Minibinder designs against Mycobacterium tryptophanase

Target, tryptophanase from Mycobacterium (possibly a single domain): MVHDEELKLAWALAGFAEPYLNTVERTNIHVRIGVGETFSAICSLITRIVREGAPLPADLVAALTDWLHGYAGTEDEPRLRELIDHMKSAVRHTPTTPSERDYRWG

Starting binder, 89 residues: EDVIFQIIITMEDEDTGNKVTATITGYDIDYDDDGNEVIKIKKTMRYEDADGNVFVASKTERIPYDDDTEPEILEERFDATRAALRALQ

All structures and binding outcomes here are computed predictions, not measurements.

Design 1. The starting binder, which serves as the first reference, receives Y to M at position 47, K to H at position 59 and F to I at position 78. Y47 rests on target T27, and F78 has no lasting contact. K59 lies against target V35 and E37 and hydrogen bonds to the G36 backbone. The calculation strongly disfavors the set. No reliable binding arrangement emerges, possibly because histidine lacks lysine's reach and dependable positive charge.

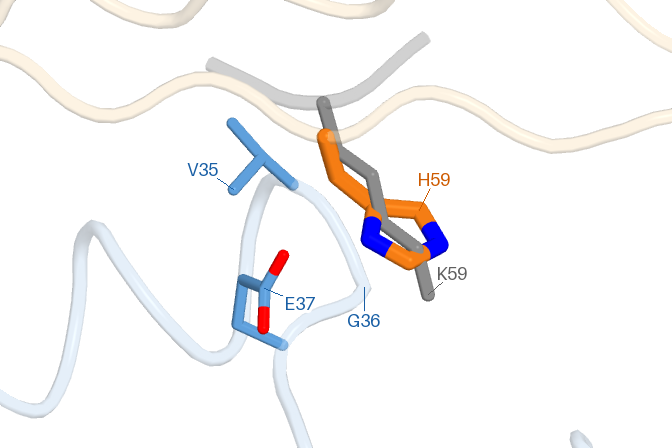
K to H at position 59 beside target V35, G36 and E37, with the old side chain gray, the new one orange and target residues blue. Only one of the repeated predictions is pictured each time, with dashes for its possible hydrogen bonds; the description keeps to bonds found in a majority of the models.

Design 2. The mutations are K to L at position 43, Y to R at position 47 and F to M at position 55. K43 touches target V35, Y47 meets T27, and F55 covers V24 and T27. Computed binding goes down sharply. The binder's placement becomes uncertain, perhaps because both aromatic rings over target T27 give way to flexible chains.

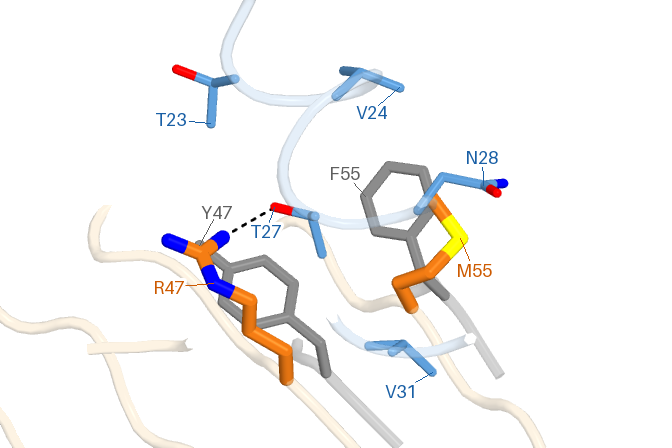
F to M at position 55 and Y to R at position 47, near target V24, T27 and N28.

Design 3. This design combines M to G at position 45 with R to M at position 82. M45, on a strand, sits against target V31 and G34, while R82, on the helix, leans on target W11. The modelled interaction gets much weaker, with no dependable docked structure. Glycine removes a nonpolar side chain and tends to destabilize strands, a plausible cause that cannot be separated from the loss of R82.

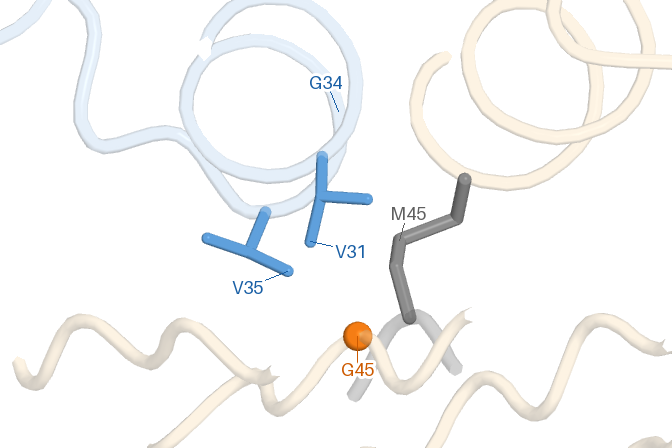
M to G at position 45, with target V31, G34 and V35.

Design 4. The binder takes K to Y at position 59, F to L at position 78 and R to F at position 82. K59 meets target V35 through E37, R82 meets W11, and F78 has no regular partner. The result is computed to be very unfavorable. The model cannot settle on a complex. Two flexible cations become bulky rings, and losing the charge near acidic target E37 may be part of the cost.

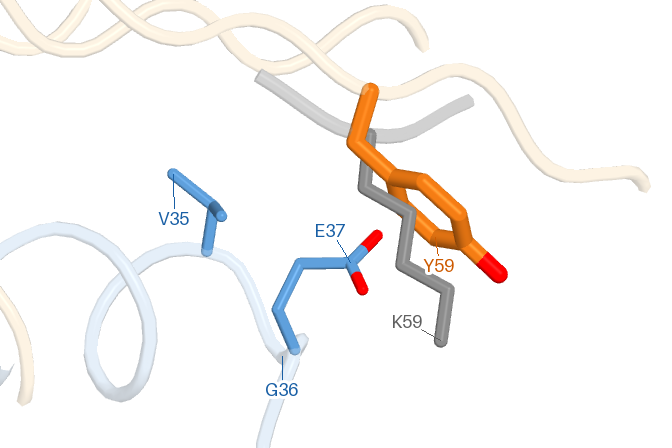
K to Y at position 59, overlaid on the reference pose near target V35, G36 and E37.

Design 5. Two helix neighbors change, R to Y at position 77 and F to H at position 78. Neither original residue touches the target consistently. The pair is heavily disfavored by the calculation. The binding mode is left unresolved, and lost contacts offer no explanation. An effect on the binder's own helix packing is possible.

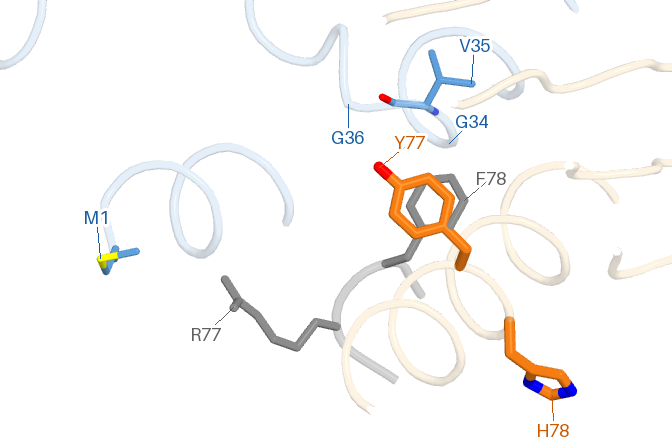
R to Y at position 77 and F to H at position 78, overlaid on the reference pose near target M1, G34, V35 and G36.

Design 6. The mutations are K to E at position 43, F to Y at position 55 and R to K at position 86. K43 contacts target V35, and F55 contacts V24 and T27. R86 lies along target W11 and H30, with a backbone hydrogen bond to H30. Computed binding falls steeply, and no trustworthy complex is found. Two changes look conservative, but the charge reversal, the added hydroxyl or the loss of arginine's flat guanidinium beside the target rings could each contribute.

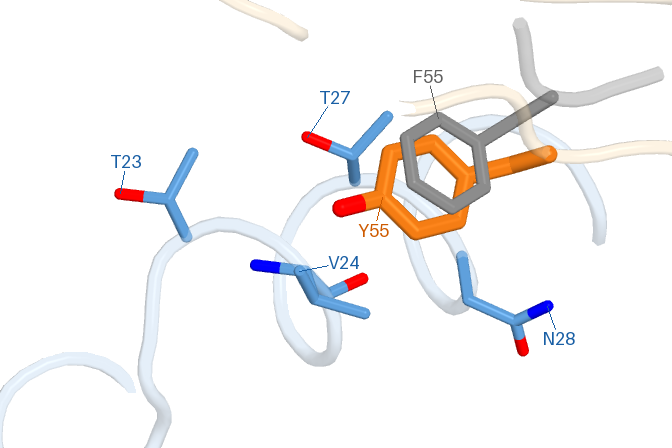
F to Y at position 55, beside target T23, V24, T27 and N28.

Design 7. One strand receives A to E at position 57 and S to A at position 58. A57 nestles among target V31, R32 and V35, whereas S58 only grazes V35 and E37. The modelled interaction becomes far weaker. No clear docking is predicted. Although glutamate might pair with target R32, it probably crowds a space that fits a methyl group and puts a charge between two valines.

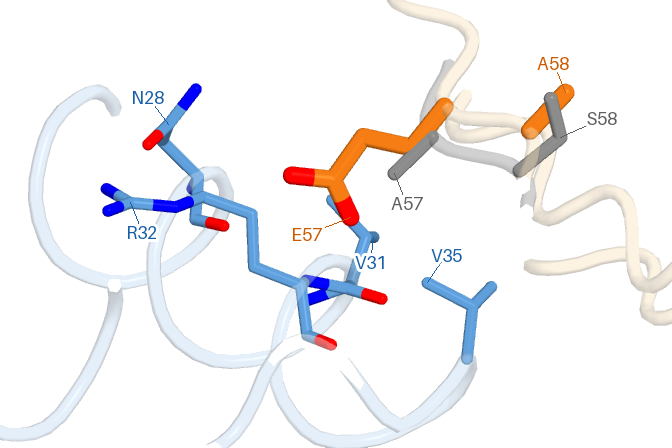
A to E at position 57 and S to A at position 58, overlaid on the reference pose by target V31, R32 and V35.

Design 8. The mutations are M to F at position 45, S to F at position 58 and R to W at position 86. M45 touches target V31 and G34, S58 skims V35 and E37, and R86 contacts W11 and H30. The calculation disfavors this design. Its position on the target is poorly defined. The added rings may be too bulky for the available space, though none is tested alone.

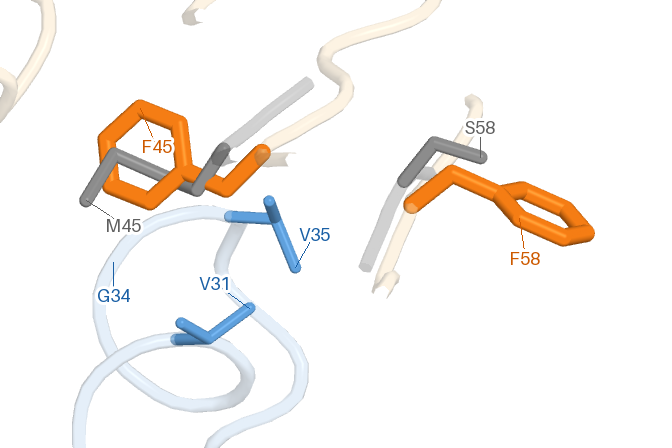
M to F at position 45 and S to F at position 58, with target V31, G34 and V35.

Design 9. This design pairs D to I at position 2 with F to V at position 55. D2, in a loop, has no lasting target contact, and F55 lies over target V24 and T27. Computed binding goes up, and this becomes the reference. I2 stays off the interface, while V55 meets target T27 and N28. The binder repositions, so that its A80 reaches target L7, A84 reaches W11, and T81 hydrogen bonds to the G34 backbone. Binder A57 loses target V35, and R86 loses W11. The compact, strand-friendly valine may let the helix settle closer, but an indirect contribution from I2 remains possible.

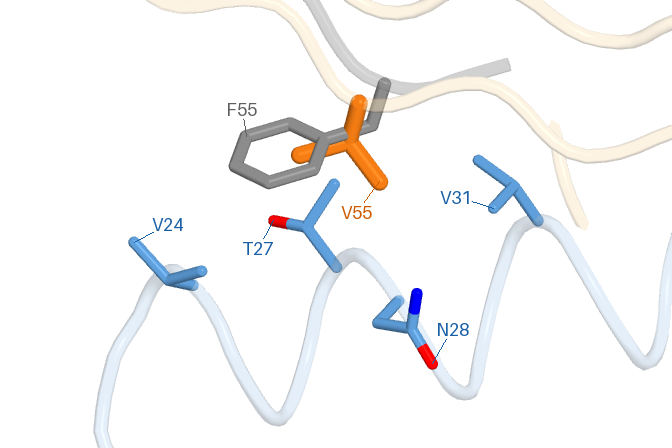
F to V at position 55, among target V24, T27, N28 and V31.

Design 10. The new reference receives K to H at position 59, I to V at position 73 and R to A at position 77. K59 now lies along target V35, G36 and E37, keeping its hydrogen bond to the G36 backbone. I73 and R77 have no persistent target partners. The combination is computed to be highly unfavorable. As in design 1, a binder with H59 has no reliable placement, which suggests a need for a long cation there, although the helix mutations may also matter.

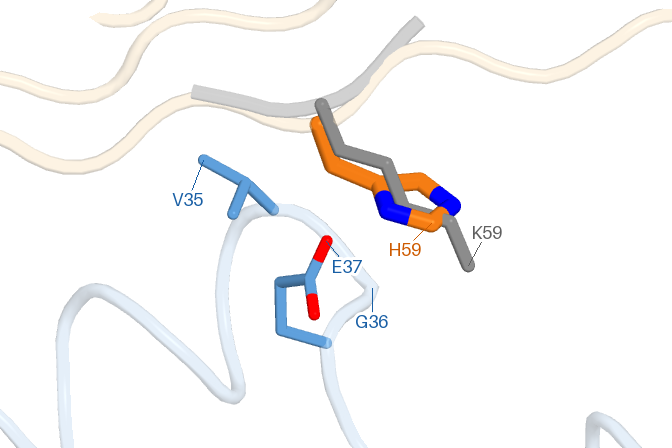
K to H at position 59, next to target V35, G36 and E37.

Design 11. The mutations are K to I at position 43, K to Y at position 59 and E to Y at position 76. K43 touches target V35, K59 runs along V35 through E37, and E76 makes no regular contact. The modelled interaction weakens greatly, and the docking is uncertain. Removing both lysines may leave the area around target E37 without a complementary charge.

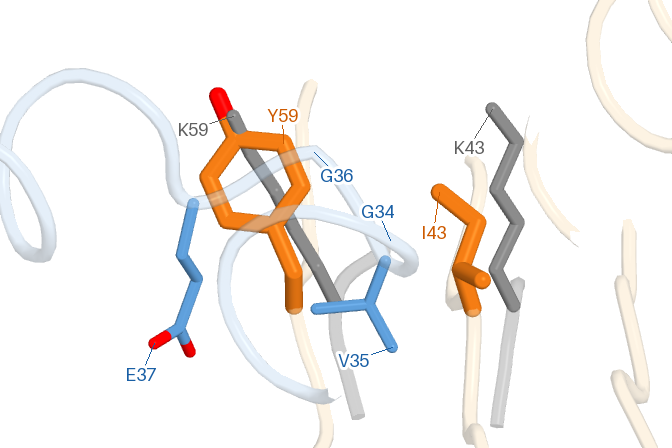
K to Y at position 59 and K to I at position 43, near target G34, V35, G36 and E37.

Design 12. The binder takes K to R at position 59 and I to V at position 63. K59 contacts target V35 through E37 and bonds to the G36 backbone, while I63 is not engaged. Computed binding is essentially unchanged, so neither mutation is kept. R59 preserves the lysine's contacts and adds a salt bridge to target E37, and V63 remains unengaged. Arginine appears to fit, but a new salt bridge need not bring a net gain, perhaps because pairing charges costs them hydration.

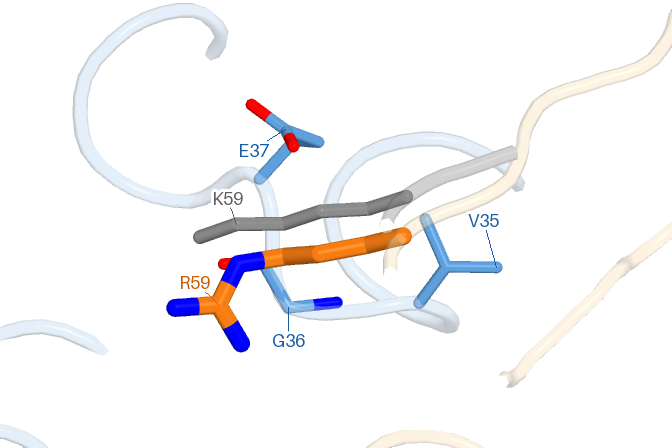
K to R at position 59, alongside target V35, G36 and E37.

Design 13. The mutations are I to T at position 8, A to N at position 80 and A to R at position 83. I8 has no stable target contact, A80 touches target L7, and A83 touches W11. The calculation is about neutral, and the reference stays. T8 remains off the interface and R83 still meets target W11. N80 keeps L7 and adds hydrogen bonds to target W11 and the I33 backbone. These helix positions seem to tolerate larger polar residues, whose bonds may merely replace bonds to water.

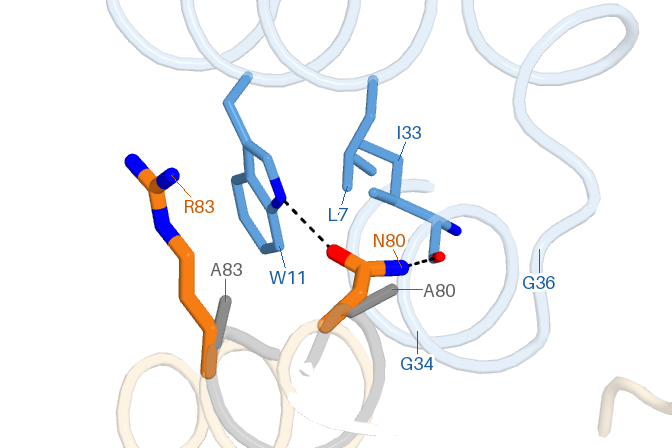
A to N at position 80 and A to R at position 83, with target L7, W11 and I33.

Design 14. This design combines T to I at position 25, K to R at position 59 and A to V at position 84. T25 has no regular target partner, K59 lies along target V35 through E37, and A84 touches W11. The modelled interaction gets stronger, and all three mutations enter the reference. R59 again forms the salt bridge to target E37, V84 rests on W11, and I25 makes no lasting contact. Binder V55 gains target V31, R77 hydrogen bonds to the G34 backbone, and the A87 backbone bonds to target R26. Binder K43 and M45 loosen from target V35, and A80 leaves L7. Since R59 brought no clear gain in design 12, fuller coverage of W11 or a steadier strand from I25 may contribute, but neither is isolated.

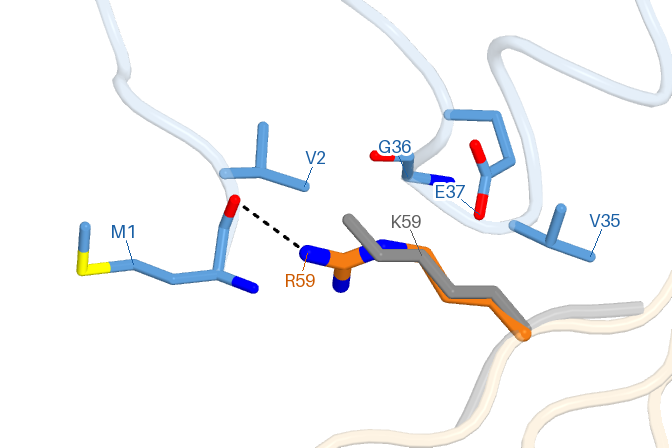
K to R at position 59, with target M1, V2, V35, G36 and E37.

Design 15. The mutations are K to M at position 43, V to S at position 55 and E to Y at position 61. K43 now only brushes target V35, V55 sits against T27 and V31, and E61 has no consistent contact. This set is strongly disfavored by the calculation. No convincing complex results. Serine is small and polar, so it likely gives up valine's nonpolar fit against the target helix, though the other mutations may share the blame.

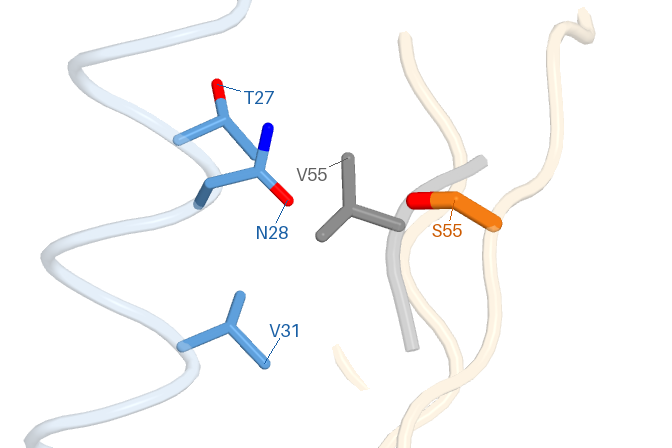
V to S at position 55, overlaid on the reference pose beside target T27, N28 and V31.

Design 16. The binder receives S to T at position 58, I to V at position 63 and I to V at position 73. S58 is at the fringe of target V35 and E37, and neither isoleucine engages the target. Computed binding drops substantially. The new residues touch no more than the old ones, yet the binder moves. Its V55 loses target V31, A87 loses W11, and R77 loses its bond to G34, while K43 regains V35. Local contacts do not explain this, and altered packing within the binder may be responsible.

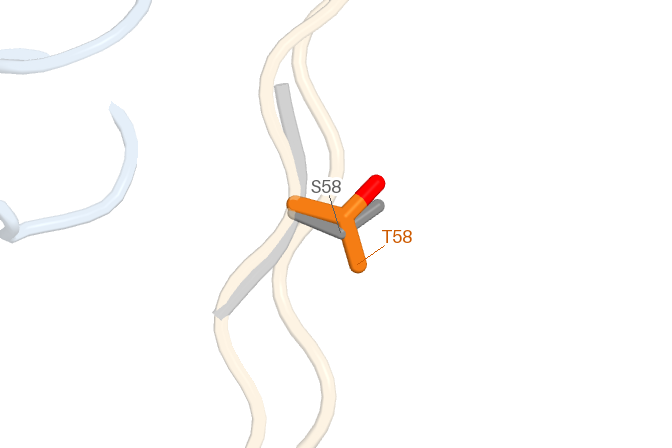
S to T at position 58, with no target residue near enough to be shown.

Design 17. The mutations are S to F at position 58, V to A at position 84 and A to H at position 87. S58 skirts target V35 and E37, and V84 touches W11. A87 contacts target W11 and H30 and bonds through its backbone to R26. The modelled interaction is much weaker. F58 stays peripheral, A84 keeps W11, and H87 keeps W11 and H30 but lacks the bond to R26. Binder V55 again loses target V31 as K43 regains V35. Histidine's bulk may displace the helix end while the smaller A84 covers less of W11.

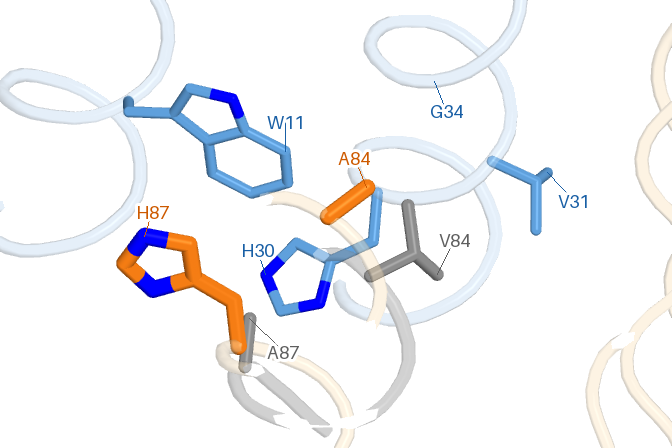
A to H at position 87 and V to A at position 84, near target W11, H30, V31 and G34.

Design 14 is the best overall, with a confidently modelled interface and much stronger predicted binding than the start. It carries D to I at position 2, T to I at position 25, F to V at position 55, K to R at position 59 and A to V at position 84.

Final binder: EIVIFQIIITMEDEDTGNKVTATIIGYDIDYDDDGNEVIKIKKTMRYEDADGNVVVASRTERIPYDDDTEPEILEERFDATRAVLRALQ

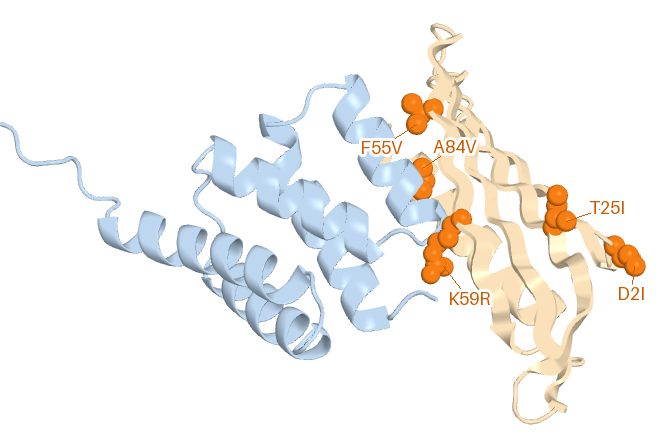
The final complex, with the target pale blue, the binder pale orange and side chains that differ from the start as orange spheres.

Against this target, the predictions favor a largely nonpolar strand surface over the target helix that runs from R26 to V35. Binder M45 meets target V31 and G34, Y47 meets T27, a compact V55 meets T27 and V31, and a small A57 fits among V31, R32 and V35. At position 59 they favor a long cation, lysine or arginine, that reaches the target's G36 backbone and E37. On the binder helix, A83, V84 and A87 cover target W11, although position 83 also tolerates arginine. Binder A87 and L88 contact target H30, with L88 also on R26 and T27. Hydrogen bonds from binder R77 to the target G34 backbone and from the A87 backbone to target R26 complete the interface.

The calculations argue against histidine or tyrosine at binder position 59, glutamate at 57, serine at 55, glycine or phenylalanine at 45, and histidine at 87. Each appears only alongside other mutations, so these warnings are inferences. Added polar bonds do not necessarily raise predicted binding, and even mild changes outside the contact surface can lower it sharply.